Changing a nanobody at its interface with pdtaR

The target is the putative bacterial transcriptional regulatory protein pdtaR: MKRILLVEDDKHLQFLIREELVDEGYEVVIAGDGIEAMSLLQAEDARNPDLIILDIRMPRMDGFETMGHILKSRVDSPIIIHSAFSGYKNHPLTMAADAYVVKSHDFTRLKATVSELLGAKDSVYPALVAQAV

The starting binder is a nanobody: QVQLVESGGGLVQAGGSLRLSCAASGILSDMKILAWYRQDPGKQRALVARIRPAGRTNYDDSVKGRFTISRDNAKNTVHLQMNSLKPEDTAVYYCNAFNIDLRLDYWGQGTQVTVSS

Predicted structure:
Amino acid sequence: MKRILLVEDDKHLQFLIREELVDEGYEVVIAGDGIEAMSLLQAEDARNPDLIILDIRMPRMDGFETMGHILKSRVDSPIIIHSAFSGYKNHPLTMAADAYVVKSHDFTRLKATVSELLGAKDSVYPALVAQAV
Amino acid sequence: QVQLVESGGGLVQAGGSLRLSCAASGILSDMKILAWYRQDPGKQRALVARIRPAGRTNYDDSVKGRFTISRDNAKNTVHLQMNSLKPEDTAVYYCNAFNIDLRLDYWGQGTQVTVSS
Repeated sequence: MKRILLVEDDKHLQFLIREELVDEGYEVVIAGDGIEAMSLLQAEDARNPDLIILDIRMPRMDGFETMGHILKSRVDSPIIIHSAFSGYKNHPLTMAADAYVVKSHDFTRLKATVSELLGAKDSVYPALVAQAV
Repeated sequence: QVQLVESGGGLVQAGGSLRLSCAASGILSDMKILAWYRQDPGKQRALVARIRPAGRTNYDDSVKGRFTISRDNAKNTVHLQMNSLKPEDTAVYYCNAFNIDLRLDYWGQGTQVTVSS
């Protein structure tokens, strides 16, 4: 079972995203902020998540600080930045992420991006595999 | 402070190969994000390839499978091996280093790559 770390401070959004991803067959671990996220990643017997979804909010650079800590750590998981703003996608820390998804009430793009990044380990798109003889 | 110097650009026939090198000088941290960008005339710089400190790489879709980014932390260098070059790869290529602790970009002066048909 693929494990996703969701770093998101909005409780309502945490619930909605978790439900969407659990319905897709993923295990979801939630961190409400960057400190909690780093505690989960640095636990003694922690297994690295298969993917990280990271909210970048810019009131005090907390999302960028969290990103910086992740990038400096032993964690090499794919990272999706899930942001309300499109204007950060050219920031150097943002460009270290594997994808940038603008927040929407429609989670179709987020789920597709998660599937694509987790499926890259298997190197085959599902439609091509379904047609192989 | 990091100063970056690119080399290895030039003119090459379509289907050919080039290897870009970027030497870093000054104060270095092993925790830098290293990248190659390219710029078409009148456009903004666009990411070509990036390598994270732990080794994970990302590529623009247009170069995936043809270009390989690598780093040699002992020599403070980053490389871009460019194979199967196409005329649309013609651009100025820039080395970039991002210092995670200082949150600062460092850029080279750029090196021209020209791919003739």

The site on the target spans helix residues F64, E65, G68, L71, K72, M95 and A96, strand residue I79, and loop residues S73, D76 to P78, H91 to L93, A97 and D98. At the start, the binder's CDR2 loop faces the acidic D76 and D98, CDR3 lies against G68, L71, K72, P92 and L93, and CDR1 and the framework add contacts with K72, M95 and A96. Nanobody positions are numbered sequentially along the chain. All structures and binding changes here come from computation, and none is measured.

The first mutant swaps P to E at position 53, in CDR2. It is predicted to show far weaker binding than the starting design. The proline only grazes target L71, yet with glutamate no reliable complex emerges. Proline restricts the backbone, so it may be holding CDR2 in shape. The starting design stays.

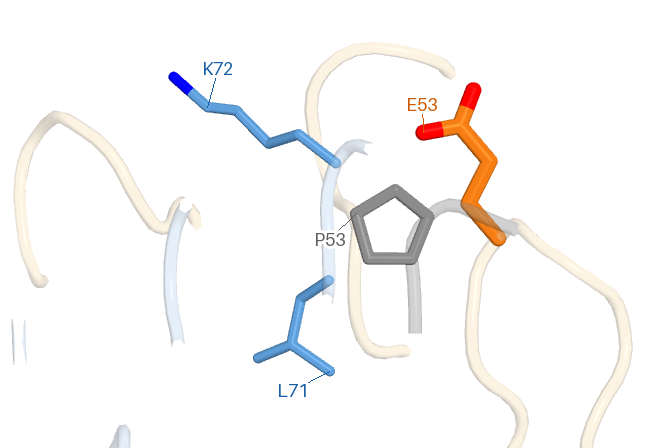
P to E at position 53 near target L71 and K72, with the old side chain gray, the new one orange and target residues blue. These views use one predicted model apiece and draw its polar contacts as dashes; only those that persist from model to model count as bonds in the text.

If the binder takes on F to V at position 98, in CDR3, its engagement with the target is expected to be enhanced. Phenylalanine rests against target P92 and L93, while valine keeps only P92. The binder shifts, and its R52 gains a salt bridge to target D98, its I100 reaches L93 and its R103 reaches F64. Removing the rigid ring seems to let the neighbors settle better. This becomes the best design so far.

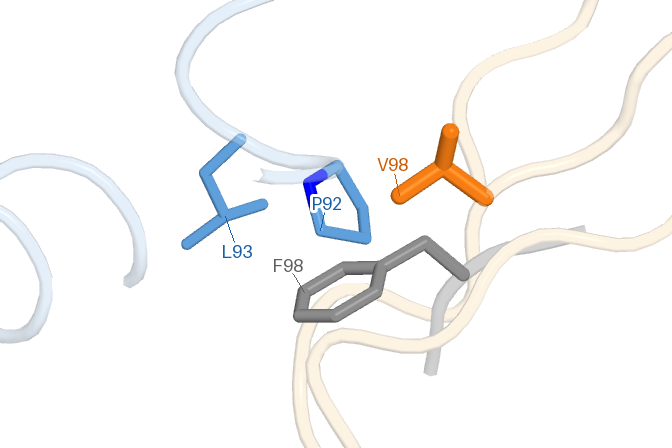
F to V at position 98, with target P92 and L93.

With L to E at position 104, in CDR3, the predicted bond with the target is about as strong as in the best design so far. The pose moves, but both side chains merely brush target P92, which probably leaves little for the new charge to affect. L104 stays.

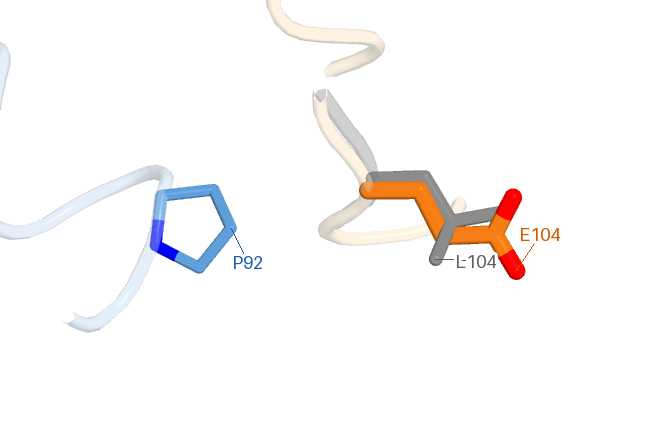
L to E at position 104, with target P92.

Owing to R to N at position 56, in CDR2, the modelled complex strengthens. Arginine lies along target D76 and P78 and forms a salt bridge with D98. The shorter, neutral asparagine gives up P78 and D98, and hydrogen bonds to D76 and the S73 backbone. In the shifted pose, binder R52 trades the target's S77 backbone for those of S73 and V75, I33 moves from A96 to L71, and R50 loses its bond to A97. The new hydrogen bonds apparently outweigh the losses, and N56 is carried forward.

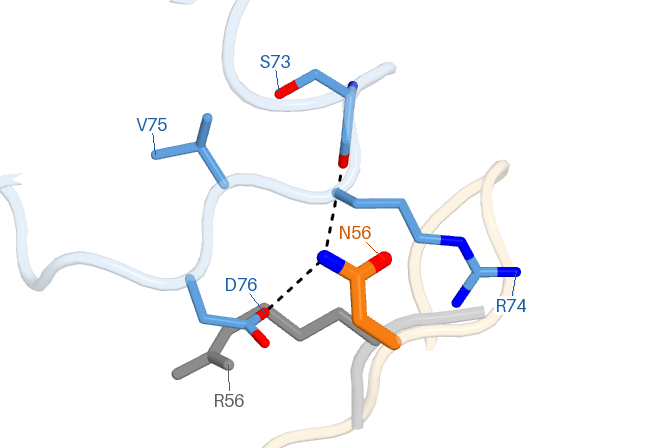
R to N at position 56, with target S73 to D76 and the old binder laid onto the new pose.

The next mutant combines A to S at position 54, in CDR2, with I to P at position 100, in CDR3. It is expected to bind far more weakly than the best design so far. Binder A54 touches target R74 and bonds to it through the backbone, and I100 nestles among G68, L71, K72 and L93. The mutant has no dependable pose. Proline could both remove nonpolar contact and distort CDR3, but the two swaps cannot be separated, and both are dropped.

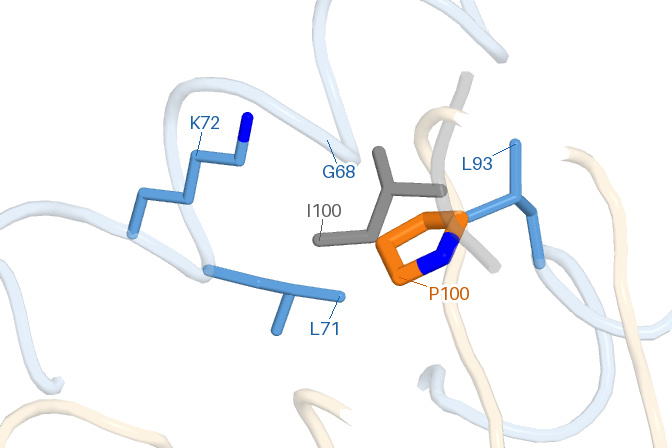
I to P at position 100, with target G68, L71, K72 and L93.

If the binder takes on I to T at position 33, in CDR1, its engagement is predicted to be severely impaired. Isoleucine leans on target L71, and with threonine the complex cannot be placed with confidence. A smaller side chain bearing a hydroxyl probably suits this nonpolar contact poorly. I33 stays.

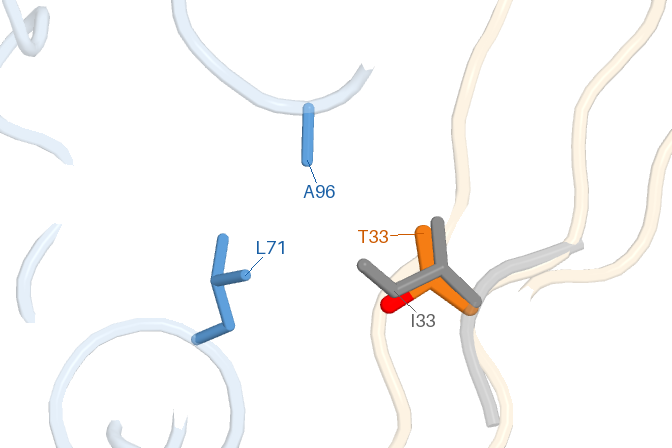
I to T at position 33, with target L71 and A96 and the mutant laid onto the earlier pose.

With R to P at position 52, in CDR2, the predicted bond is far weaker than in the best design so far. Arginine touches target L71, hydrogen bonds to the backbones of L71, S73 and V75, and pairs with D76. Proline has neither charge nor hydrogen bond donors, which plausibly explains why no convincing pose remains. R52 stays.

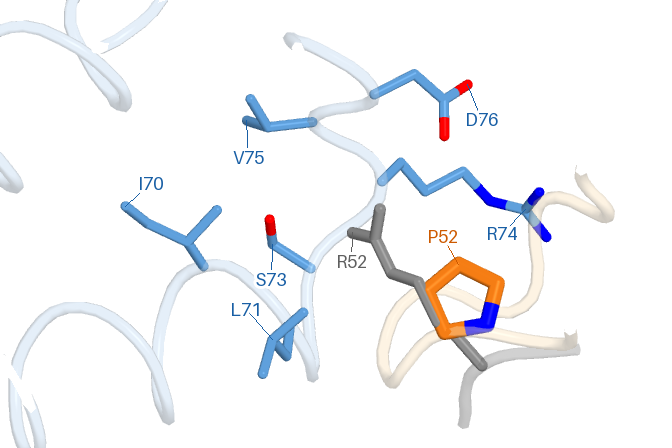
R to P at position 52, with target I70, L71 and S73 to D76 and the mutant laid onto the earlier pose.

Owing to R to Y at position 103, in CDR3, the complex is predicted to strengthen. Arginine touches target F64 and H91 without forming a salt bridge. Tyrosine keeps H91 and exchanges F64 for L93. A flat, uncharged ring seems a better match for the histidine and leucine surfaces. Y103 joins V98 and N56 in the best design so far.

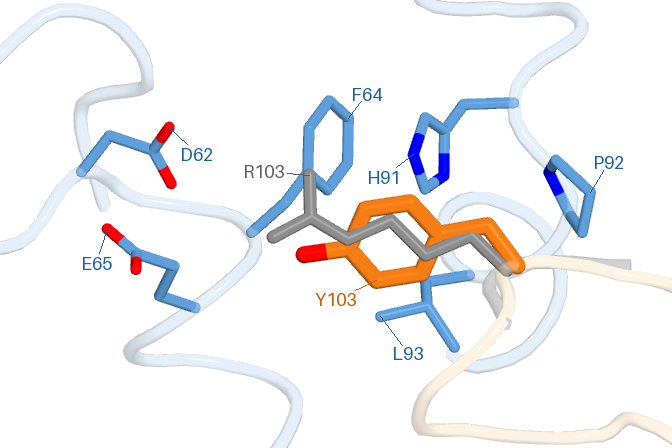
R to Y at position 103, with target D62, F64, E65 and H91 to L93.

The mutant with I to L at position 100 is expected to show much weaker binding than the best design so far. Isoleucine contacts target G68, K72 and L93, whereas leucine keeps K72, picks up L71 and loses the other two. The two residues match in size and hydrophobicity, so shape is the likely cause, with isoleucine's branch near the backbone fitting the room beside the glycine. I100 stays.

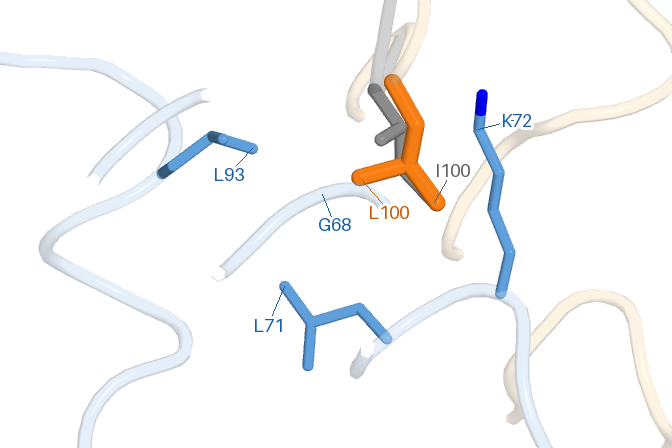
I to L at position 100, with target G68, L71, K72 and L93.

If the binder takes on both R to V at position 50, in CDR2, and D to F at position 105, in CDR3, its modelled engagement is greatly impaired. Binder R50 hydrogen bonds to the target's M95 backbone and covers A96, while D105 touches P92. No trustworthy pose survives the pair. Valine cannot make that bond and phenylalanine may crowd P92, so either could be responsible. Neither is kept.

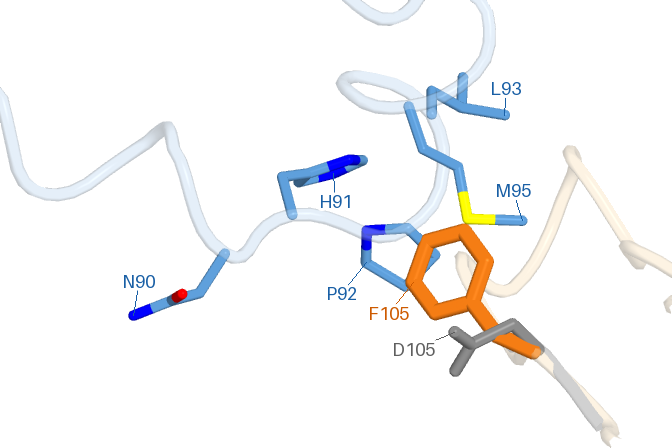
D to F at position 105, with target N90 to L93 and M95 and the mutant laid onto the earlier pose.

With L to P at position 28, in CDR1, and N to R at position 56, the predicted bond is stronger than in the best design so far. Position 28 has no lasting target contact with either residue. Arginine gives up asparagine's bond to target S73 and regains P78 and the D98 salt bridge. As the pose shifts, binder I33 gains M95 and A96 and R50 settles against M95, while M31 leaves K72 and R52 loses the I70 and L71 backbones. Arginine fared worse than asparagine earlier, so its value may depend on P28 or Y103, or the proline may supply the gain by shaping CDR1. Both swaps are carried forward.

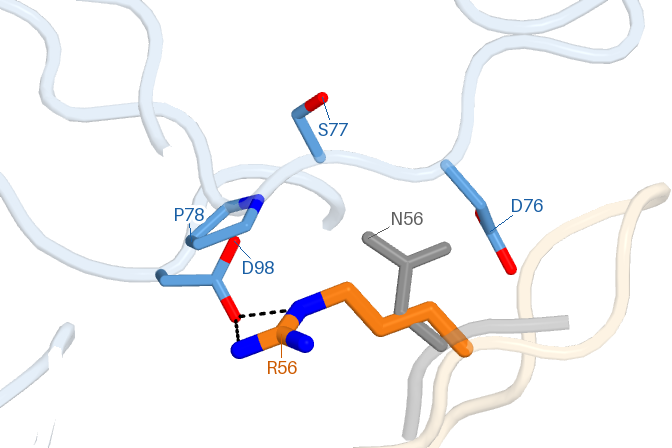
N to R at position 56, with target D76, S77, P78 and D98 and the old binder laid onto the new pose.

Owing to P to M at position 53 together with D to E at position 101, in CDR3, the modelled complex weakens sharply. Methionine skims target L71 as proline does, and glutamate keeps aspartate's salt bridge to K72, so these contacts do not explain the drop. The binder moves, with I33 losing target M95 and R52 losing I79 and A96, despite new contacts from Y37 to M95, R52 to the D76 backbone and N58 to D98. Both swaps are discarded.

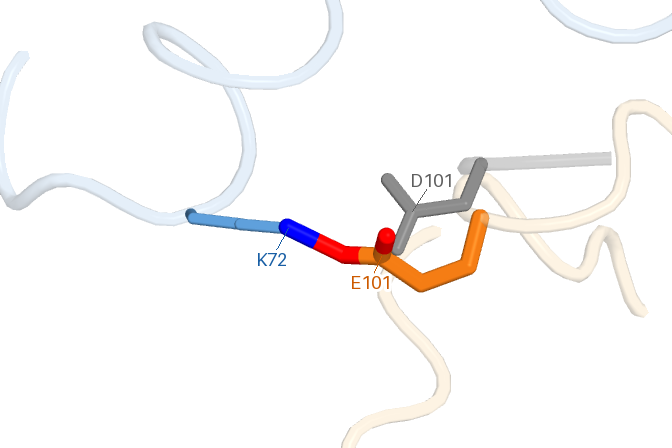
D to E at position 101, with target K72 and the old binder laid onto the new pose.

The mutant with P to L at position 53 is predicted to bind more weakly than the best design so far. Leucine rests against target K72, where proline only just reaches L71, but the added contact does not pay. Alongside the glutamate and methionine mutants, this suggests that proline matters for loop geometry. P53 stays.

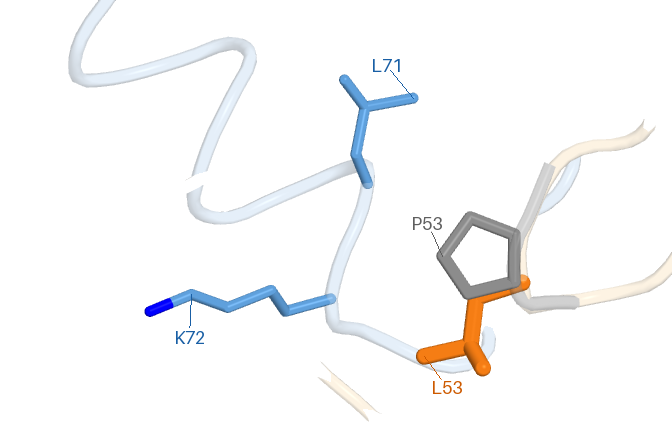
P to L at position 53, with target L71 and K72.

If the binder takes on L to I at position 104, its engagement is expected to be preserved. Neither residue holds a steady contact with the target, which fits the earlier indifference to glutamate here. L104 is retained.

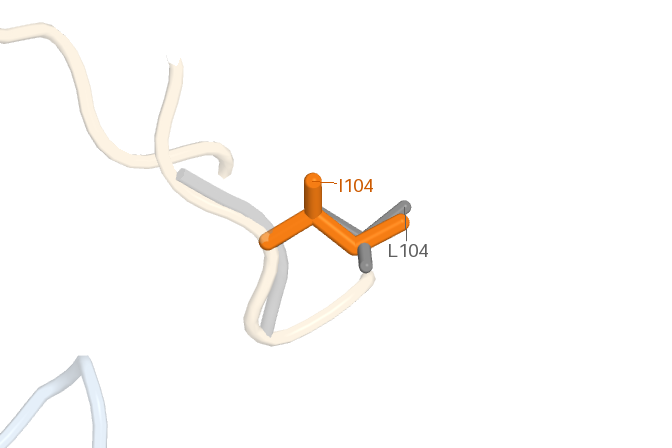
L to I at position 104, with no target residue close enough to draw.

With R to Y at position 56 and Y to R at position 103, the predicted bond is much weaker than in the best design so far. Binder Y56 turns toward target R74, keeping D76 but losing P78 and the D98 salt bridge. R103 keeps H91 and L93 and trades P92 for F64. The pose shifts, pulling binder I33 off M95 and A96 and R50 off M95, while Y37, R52 and D105 find other contacts. Undoing the favorable Y103 probably contributes, though its share is unknown. Neither swap is kept.

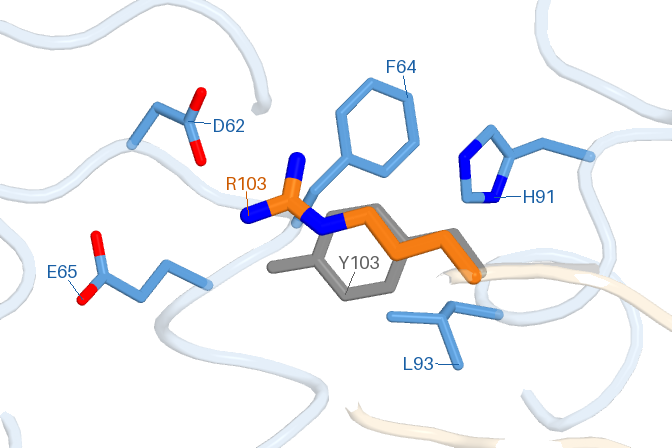
Y to R at position 103, with target D62, F64, E65, H91 and L93 and the old binder laid onto the new pose.

Owing to V to R at position 98, the complex is expected to hold about as well as before. Valine touches target P92 and M95. Arginine loses M95 but keeps P92 and hydrogen bonds to its backbone, apparently an even trade. Since a long, flexible side chain fits, size alone is unlikely to explain the earlier result with phenylalanine. V98 stays.

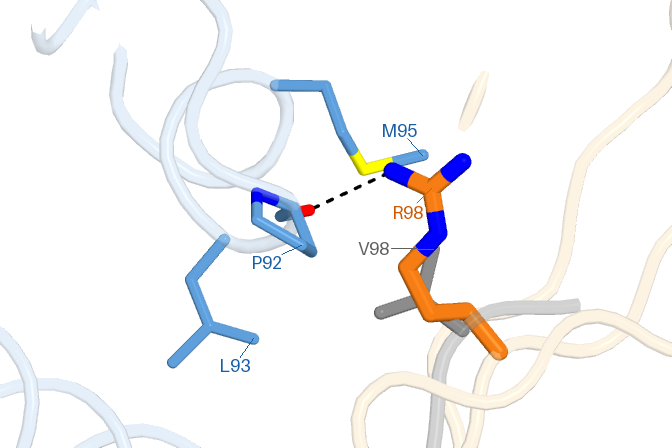
V to R at position 98, with target P92, L93 and M95.

The mutant with Y to W at position 103 is predicted to show far weaker binding than the best design so far. Tryptophan keeps tyrosine's contacts with target H91, P92 and L93 and adds M67 and L71. However, the binder shifts, its I33 and R50 lose their nonpolar contact with M95, and its R52 loses I79. New hydrogen bonds from R52 to D76 and N58 to D98 evidently do not compensate. The larger ring may lever the binder out of its seat. Y103 stays.

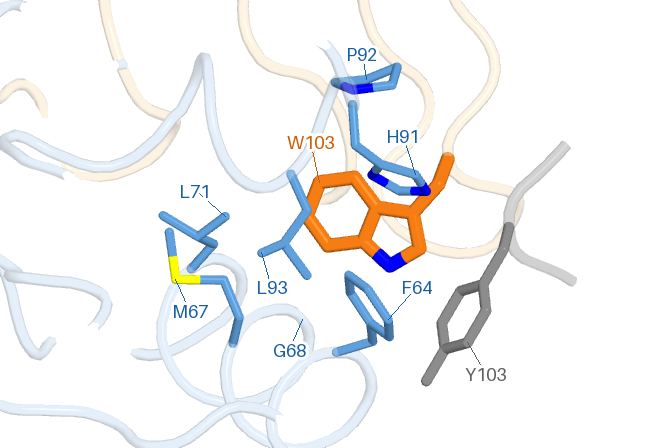
Y to W at position 103, with target F64, M67, G68, L71 and H91 to L93.

The best design overall carries L to P at position 28, F to V at position 98 and R to Y at position 103, with position 56 back to arginine. Its modelled interface is confident, and it is predicted to bind far more strongly than the start.

The final sequence is: QVQLVESGGGLVQAGGSLRLSCAASGIPSDMKILAWYRQDPGKQRALVARIRPAGRTNYDDSVKGRFTISRDNAKNTVHLQMNSLKPEDTAVYYCNAVNIDLYLDYWGQGTQVTVSS

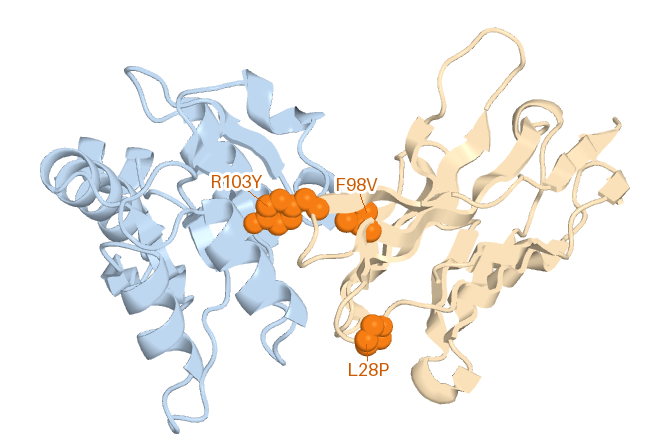
The whole final complex, with the target pale blue, the binder pale orange and side chains that differ from the start as orange spheres.

Against this target, the predictions favor a CDR2 rich in positive charge and hydrogen bond donors. Binder R52 pairs with target D76 and D98, R50 bonds to the backbone from M95 to A97 and pairs with D98, and R56 spans D76, P78 and D98, although asparagine serves there in another pose. Binder D101 supplies the opposite charge for target K72.

On the nonpolar surfaces, the predictions favor precise shapes: binder I33 against target M95 and A96, I100 against G68, K72 and L93, and Y103 across H91, P92 and L93. Position 98 does well with valine or arginine beside target P92, and position 104 tolerates both swaps tried. P53 is best retained, and P28 belongs to the best design without its own contribution being established. The changes to avoid are threonine at 33, proline at 52, phenylalanine at 98, leucine at 100 and tryptophan at 103. Added contacts can accompany weaker predicted binding, so each swap is best judged by how the whole binder sits.